# Reading an antibody interface, mutant by mutant

The target is a reactive intermediate/imine deaminase from Vibrionaceae: MKVDVVFADSAPKAVGCYCHMAVIGNTGYISGQLPLDPISMKIEGETAKEQAIQSLNNLQAILNENGLSKESVAKTVIYLKYISDFSEVNEIYSSFFGSHTPARSCFSVQALPMNALVEIEAIVAI

The starting binder is an antibody Fv: VH: QITLKESGPTLVKPTQTLTLTCTVSGFSLTDYAVHWIRQPPGKALEWLGVIDIEDIKAYNAAFMSRLTITKDNSKNQVVLTMNNMDPVDTATYYCARLKKRDSDPVYWGQGTLVTVSS VL: DIQMTQSPSSLSASVGDRVTITCKASQDNLYFYAWYQQKPGKAPKLLIYLNDILETGVPDRFSGSGYGTDFTFTISSLQPEDIATYFCQQRINMWYTFGQGTKLEIK

Folding the sequences together gives this model.
């Protein structure tokens, strides 16, 4: 079974050694979405709330370009710089998925690239 | 004291090119983006575009074919150029520093009315 | 192309009334969202940003709520000084859009 790699034009450019999504069989593995503005390639927002909005919009762009919906998301991982931001980020996350409830991991890390406060990755059904 | 002030012609004939200058004071154009917004008399605000600290630009799609925003950091000036003016473009034109970060206050210029008529 | 529908276009209410104004976006995206107050002859003044955060110095009778495509602005108890036109504003990335405005009058 072959791994296919996918890039999305409306998400922040994948710079370096990764793609927006890798596909094997009926499963897609979406790279962690930093809260980058896809045009400026800079972190959008000062707060975890602002950054979560941007990360989820970047995820949405990858879903849209691949003919997928939020309901295709089976699992998410939320990386936080500070665990104290969980409640605020969870409010945004819950609004994004609505009634859909993917499996989820959420935890804090020592650092994220570009000093981000939030990074969100997803595994999707194709 | 942070200020933005719009200057330029108040009367423009149809088909002419409008050029407006926003002169900023109390902050650097290397630190903050500047937006152009207009308001036709008695009508809604219309966002025209933005130029950021690194000269990255975004324009309202409805205007992008005839709209250019540039800046000169050393002169503290942001310039709006709009080609092919029409009477429907009669509006008060504002430059503004809009909220990007939680700590950033919002500042608007006083606005300048531009009338497009023969 | 982002379209917003703000409603109502005009509203008349009495001092002390609860006033509600809504904005609806045409697309199902997350937006950064704000409300502005504009009095005649003046530039707009920011009241609420990031959907529900009051700008410094804004009275707490003003509030905002909503995510996705439906956003609500509320004045819990209308005061005489609240006569103005109110605009919602949404942003996604570097693109901004203003609503059509709601002219608020006191009966």
């Amino acid at each position: 079974m072959k791994v296919d790699v996918v890039f999305a034009d409306s998400a922040p450019k994948a710079v370096g050694c990764y793609c927006h999504m890798a596909v094997i069989g009926n499963t897609g593995y979406i790279s962690g979405q930093l809260p980058l503005d896809p045009i400026s390639m800079k972190i959008e927002g000062e707060t975890a709330k602002e950054q979560a909005i941007q990360s989820l919009n970047n995820l949405q762009a990858i879903l849209n370009e691949n003919g997928l919906s939020k309901e295709s998301v089976a699992k998410t991982v939320i990386y936080l710089k500070y665990i104290s931001d969980f409640s605020e980020v969870n409010e945004i996350y819950s609004s994004f998925f609505g009634s859909h409830t993917p499996a989820r991991s959420c935890f804090s890390v020592q650092a994220l690239p570009m000093n981000a406060l939030v990074e969100i990755e997803a595994i999707v059904a194709i | 004291q942070i200020t933005l002030k719009e200057s330029g012609p108040t009367l423009v004939k149809p088909t002419q090119t409008l050029t407006l200058t926003c002169t900023v004071s109390g902050f650097s154009l290397t630190d903050y983006a500047v937006h152009w917004i207009r308001q036709p008399p008695g009508k809604a605000l219309e966002w025209l575009g933005v130029i950021d600290i690194e000269d990255i630009k975004a324009y309202n799609a409805a205007f992008m074919s005839r709209l250019t925003i540039t800046k000169d950091n050393s002169k503290n000036q942001v310039v709006l150029t709009m080609n092919n003016m029409d009477p429907v473009d009669t509006a008060t034109y504002y430059c503004a520093r809009l909220k990007k970060r939680d700590s950033d206050p919002v500042y608007w210029g006083q606005g300048t009315l531009v009338t497009v008529s023969s | 192309d982002i379209q917003m529908t703000q409603s109502p276009s005009s509203l008349s209410a009495s001092v002390g009334d609860r006033v509600t104004i809504t904005c609806k976006a045409s697309q199902d995206n997350l937006y950064f969202y704000a409300w502005y107050q504009q009095k005649p002859g003046k530039a707009p003044k920011l009241l609420i940003y990031l959907n529900d955060i009051l700008e410094t110095g804004v009275p707490d009778r003003f509030s905002g709520s909503g995510y996705g495509t439906d956003f609500t602005f509320t004045i819990s108890s209308l005061q005489p000084e609240d006569i103005a036109t109110y605009f919602c504003q949404q942003r996604i990335n570097m693109w901004y859009t203003f609503g059509q405005g709601t002219k608020l009058e006191i009966k």

The site has a helical part, including target residues K49, E50, I53, N57 and K70, and a loop part running from D37 to T47. Binder residues are marked HC (heavy chain) or LC (light chain), and unmarked residues belong to the target. Numbering is sequential along each chain and follows no antibody scheme.

Every structure and binding outcome here comes from computation, not experiment. Each mutant is made from the incumbent, the best design so far, and compared with it.

## 1. HC D102R

Does the HC D102R mutant hold onto the target as well as the starting design? No, it is predicted to hold on less well. HC D102, in CDR-H3, only grazes E46, T47 and E50. Arginine might seem a natural partner for those glutamates, but the mutant cannot be placed reliably on the target, so contacts do not explain the loss.

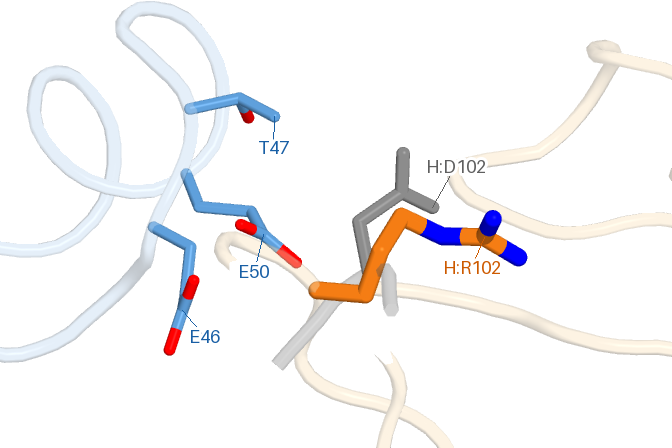
HC D102R, with the old side chain in gray, the new one in orange and target residues E46, T47 and E50 in blue. Only one of the repeated predictions is pictured each time, with dashes for its possible hydrogen bonds; the text follows the consensus of the predictions, so the two can differ.

## 2. LC M94Y

If LC M94Y were the only difference from the incumbent, would binding remain the same? No, predicted binding would decrease. LC M94, in CDR-L3, rests against I39, whereas the tyrosine mutant has no dependable modelled position. A rigid aromatic ring may be too bulky beside this target loop.

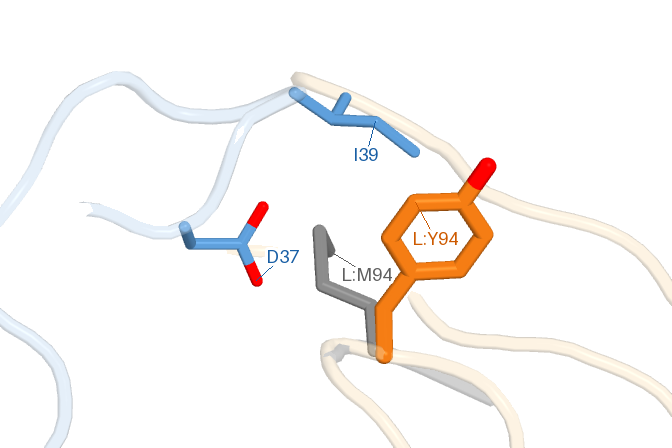
LC M94Y near D37 and I39, with the mutant laid onto the incumbent's pose.

## 3. LC M94S

Would LC M94S outcompete the incumbent for the target? Yes, the prediction is that it would. Serine trades methionine's contact with I39 for a hydrogen bond to D37, while framework residue LC Y67 loses its hydrogen bond to E91. A small hydroxyl-bearing side chain seems to suit the nearby carboxylate without crowding the loop. LC M94S is carried forward.

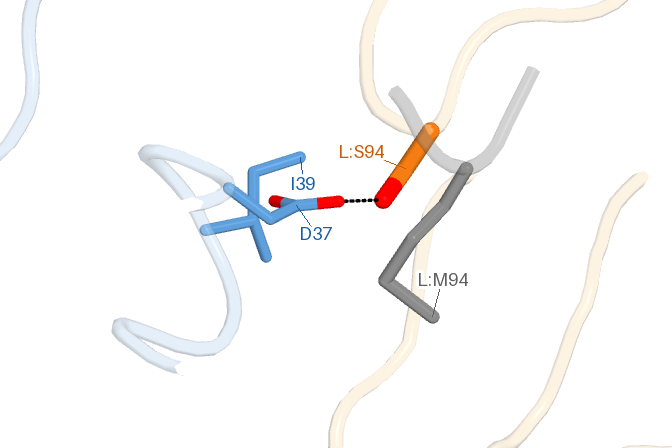
LC M94S beside target residues D37 and I39.

## 4. HC D102R

With LC S94 in place, what is the binding outcome of HC D102R? A large predicted reduction. In this incumbent, HC D102 makes a backbone hydrogen bond to E46 but lies close to the like charge of E50. Reversing the charge ought to ease that repulsion, yet the mutant's placement is uncertain and the drop goes unexplained.

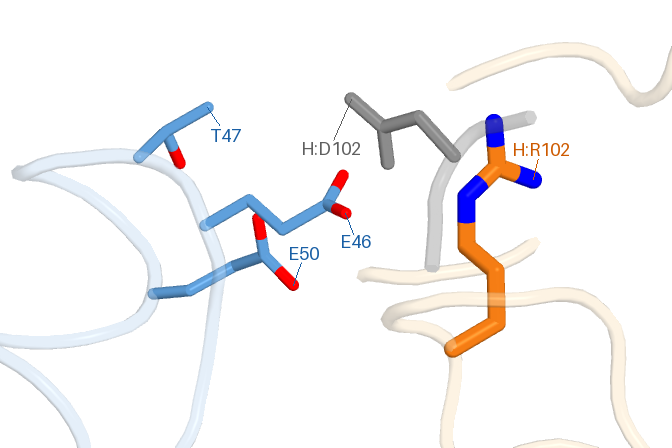
HC D102R near E46, T47 and E50, with the mutant laid onto the incumbent's pose.

## 5. HC E54D

What happens to binding when the binder carries HC E54D? It is expected to stay about level. HC E54, in CDR-H2, forms a salt bridge with K42, and the shorter aspartate still makes it. Charge appears to matter more than length here. The incumbent keeps its glutamate.

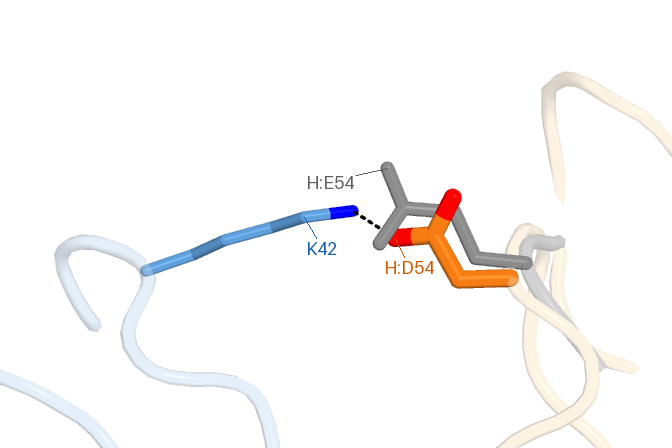
HC E54D beside target residue K42.

## 6. LC D52G

Does LC D52G still grip the target as well as the incumbent? No, its modelled grip is far weaker. LC D52, in CDR-L2, pairs with K49 in a salt bridge, and the mutant yields no trustworthy arrangement. Glycine removes the charge and may also loosen the loop, either of which could account for the loss.

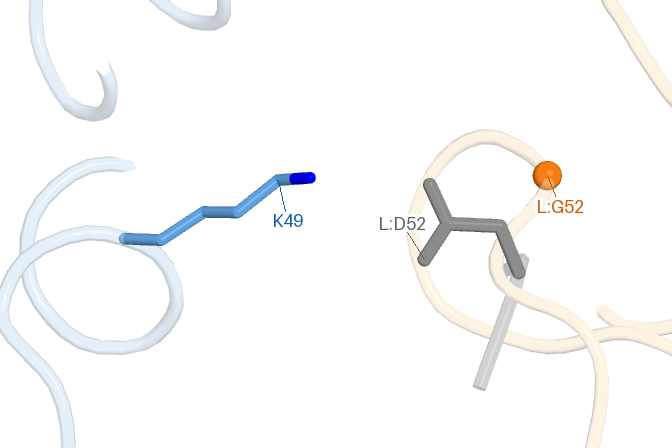
LC D52G beside target residue K49.

## 7. LC F32P

If LC F32P were the only change, would binding be the same? No, computed binding would fall sharply. The ring of LC F32, in CDR-L1, lies against E50 and I53 on a target helix. How the mutant sits is unclear, but proline probably covers less of that surface and may distort the binder's backbone.

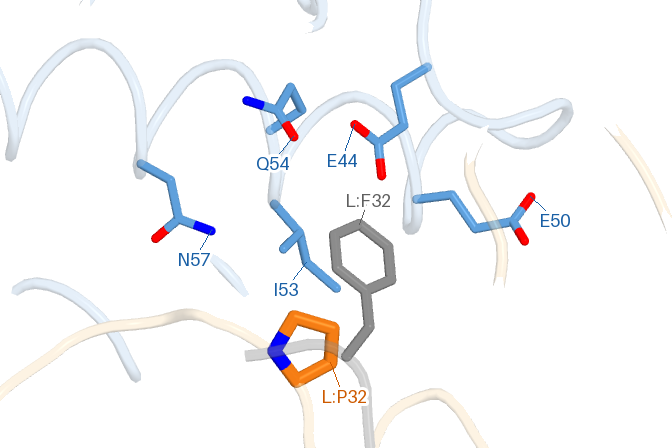
LC F32P among target residues E44, E50, I53, Q54 and N57.

## 8. HC E54W

Would HC E54W outcompete the incumbent? No, it is predicted to lose by a wide margin. Tryptophan cannot replace the salt bridge to K42, and no convincing complex emerges. Since aspartate is tolerated here, the likely cause is lost charge, added bulk or both.

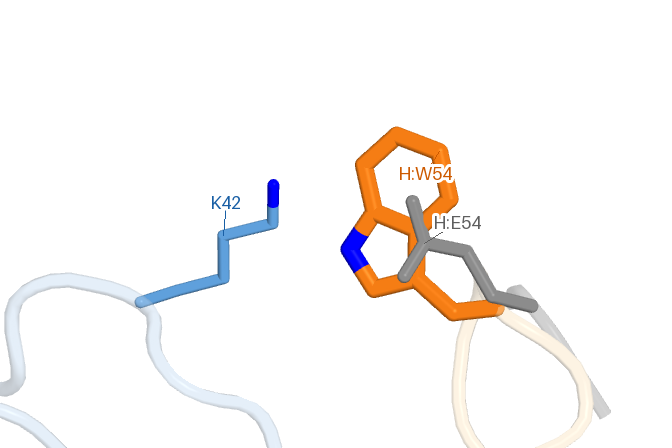
HC E54W beside target residue K42.

## 9. LC L50D

What does LC L50D do to binding? It brings a steep computed reduction. LC L50, in CDR-L2, nestles against K49 and E50, while the aspartate's contacts remain unresolved. Although K49 offers a positive charge, an acid here plausibly sacrifices nonpolar packing and repels E50.

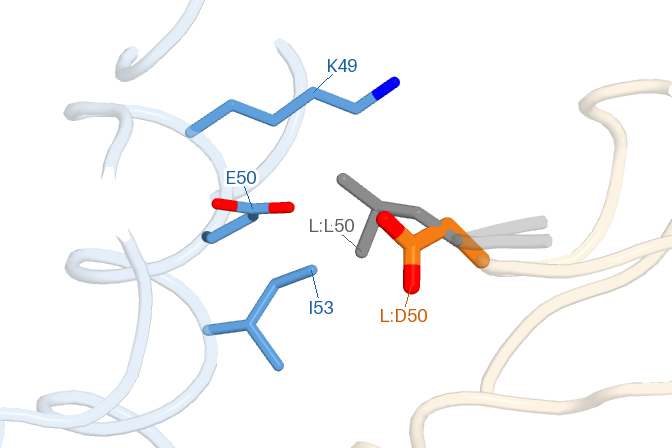
LC L50D near target residues K49, E50 and I53.

## 10. LC D28Q

What happens when the binder carries LC D28Q? Binding is expected to deteriorate greatly. LC D28, in CDR-L1, holds K70 through both a salt bridge and a backbone hydrogen bond. The mutant has no well-defined position on the target. Glutamine is polar but neutral and longer, which suggests that the charge or short reach of aspartate matters.

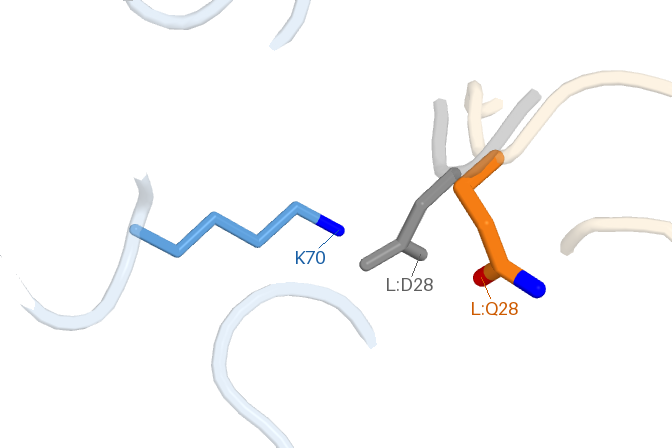
LC D28Q beside target residue K70.

## 11. LC F32T

Does LC F32T hold on as well as the incumbent? No, it is predicted to hold on much less well. Threonine replaces the ring that covers E50 and I53, and the resulting complex is too uncertain to read. Because threonine fares poorly without proline's backbone constraint, the missing ring is the likelier shared cause.

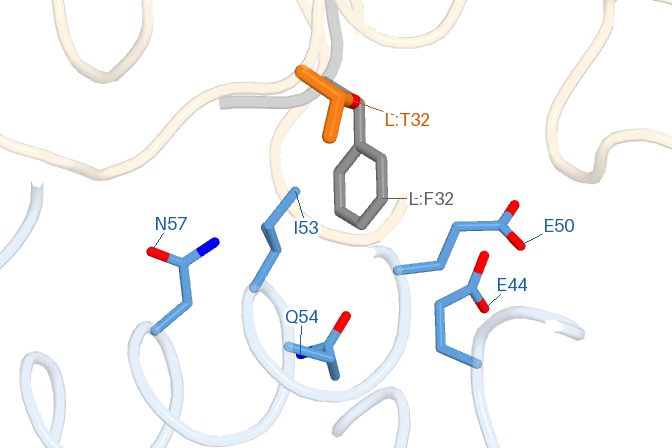
LC F32T among target residues E44, E50, I53, Q54 and N57.

## 12. HC I53D

If HC I53D were the only difference, would binding remain the same? No, predicted binding would increase greatly. HC I53, in CDR-H2, merely brushes K42, whereas aspartate forms a salt bridge with it. HC D52 also gains a bridge to K42, and HC R101 gains one to E46. Surrounding the lysine with acids plausibly seats the heavy chain more firmly on the target loop. This mutant becomes the incumbent, retaining LC M94S.

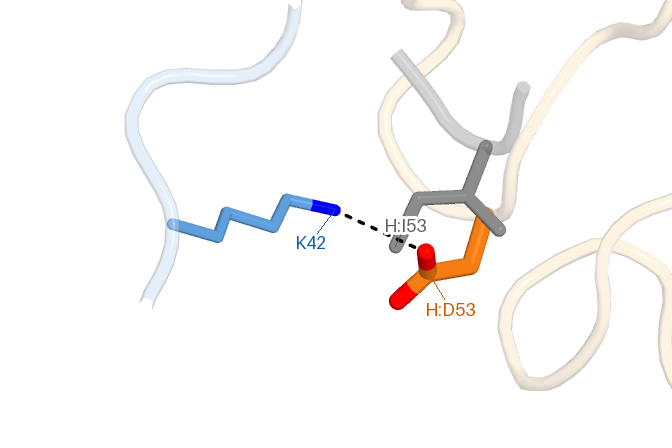
HC I53D beside target residue K42.

## 13. HC K100N

Would HC K100N beat the incumbent to the target? No, it is expected to fall far behind. HC K100, in CDR-H3, forms a salt bridge with E44 that neutral asparagine cannot make. The mutant lacks a reliable placement, but removing a positive charge beside this acidic stretch is a reasonable suspect.

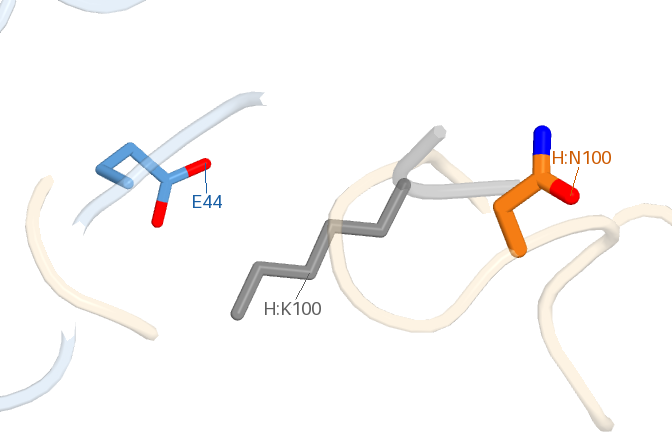
HC K100N near E44, with the mutant laid onto the incumbent's pose.

## 14. LC N29D

What is the binding outcome of LC N29D? A predicted reduction. Both asparagine and aspartate at this CDR-L1 position only skim N57 and Q60, so local contacts offer no explanation. Elsewhere, the bridge from HC K100 to E44 disappears, which may contribute.

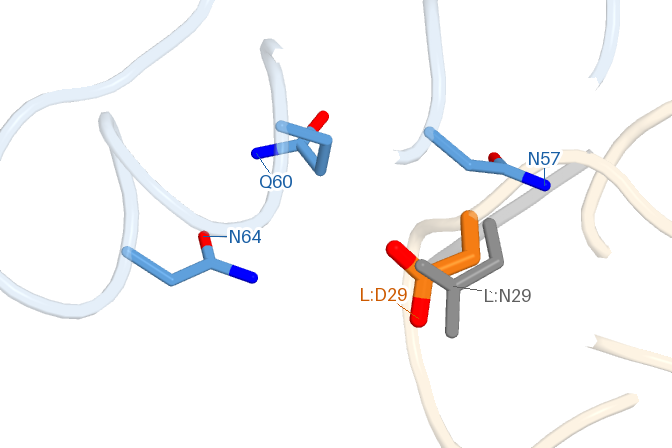
LC N29D near target residues N57, Q60 and N64.

## 15. HC D52Y

How does binding respond to HC D52Y? Modelled binding deteriorates severely. Tyrosine gives up the aspartate's salt bridge with K42 and leans on S40. HC E54 loses its packing and bridge with K42, and HC I56 loses its contact with S40. HC S103 gains a hydrogen bond to E46, but HC D102 ends up near the like charge of E50. One bulky neutral residue seems to unsettle the acidic cluster as a whole.

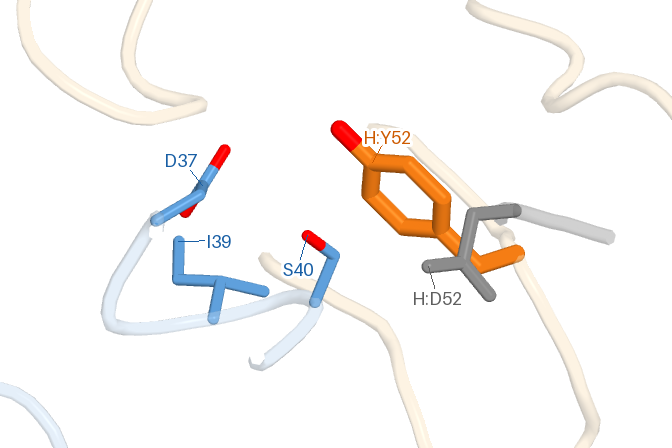
HC D52Y near D37, I39 and S40, with the incumbent laid onto the mutant's pose.

## 16. HC D102R

With both HC D53 and LC S94 present, does HC D102R hold onto the target as well as the incumbent? Yes, and it is predicted to hold on better. HC D102 has no consistent contact here, while arginine makes a salt bridge with E50 and a backbone hydrogen bond to E46. The gain comes despite losing the bridges from HC K100 to E44 and from HC R101 to E46.

This design differs from mutant 4 only by HC I53D, so firmer anchoring at K42 may be what lets the arginine pay off. HC D102R is carried forward.

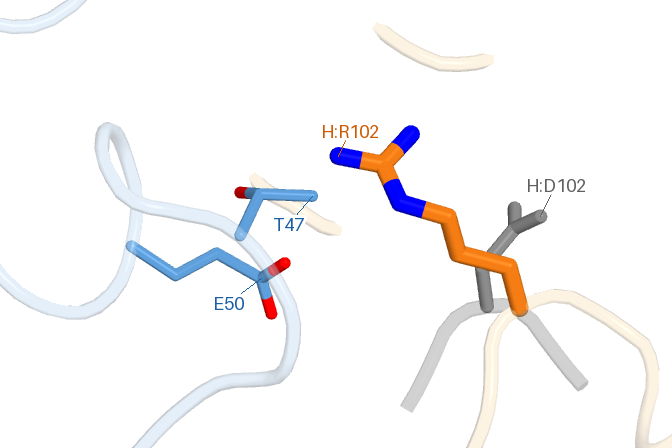
HC D102R beside target residues T47 and E50.

## 17. HC R102L

If HC R102L were the only change, would binding stay the same? No, computed binding would drop steeply. Leucine keeps the backbone hydrogen bond to E46 but loses the salt bridge with E50. That points to the charged tip of arginine as its main contribution in this background.

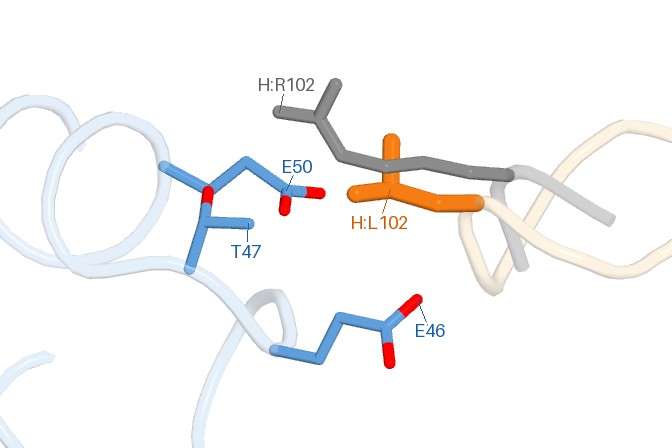
HC R102L near target residues E46, T47 and E50.

## What this target wants

The best design overall is mutant 16, which carries LC M94S, HC I53D and HC D102R and is predicted to bind far better than the start: VH: QITLKESGPTLVKPTQTLTLTCTVSGFSLTDYAVHWIRQPPGKALEWLGVIDDEDIKAYNAAFMSRLTITKDNSKNQVVLTMNNMDPVDTATYYCARLKKRRSDPVYWGQGTLVTVSS VL: DIQMTQSPSSLSASVGDRVTITCKASQDNLYFYAWYQQKPGKAPKLLIYLNDILETGVPDRFSGSGYGTDFTFTISSLQPEDIATYFCQQRINSWYTFGQGTKLEIK

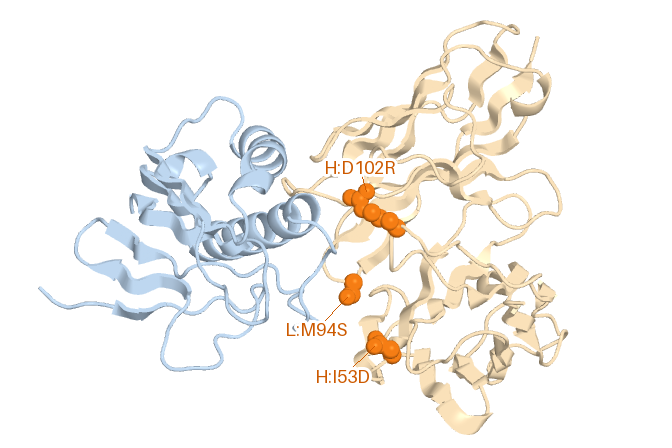
The final complex, with the target in pale blue, the binder in pale orange and the side chains changed by LC M94S, HC I53D and HC D102R as orange spheres.

This interface is modelled with confidence, and the predictions favor acids facing the target's lysines: LC D28 at K70, LC D52 at K49, and HC D52 and HC D53 at K42. Either acid serves at HC position 54 where tested, although HC E54 only packs against K42 in the final complex.

Opposite the target's glutamates, they favor positive charge. LC R91 bridges to E44 and HC R102 to E50, though the latter helps only once HC D53 is present. HC K100 is preferred to asparagine, even if its bridge is absent from the final model.

The target's helices call for large nonpolar side chains at LC F32 and LC L50. LC L30, against I53, L56 and F96, and LC Y67, against K49, E91 and I92, extend that packing, but neither is tested by mutation. Beside D37 and I39, small polar LC S94 is preferred to methionine or tyrosine.

The predictions disfavor neutralizing the lysine-facing acids, putting aromatic bulk into the K42 cluster, shrinking LC F32, swapping HC R102 for leucine, and adding acids at LC positions 29 or 50. They also favor retesting a chemically sensible mutation after the rest of the interface has changed.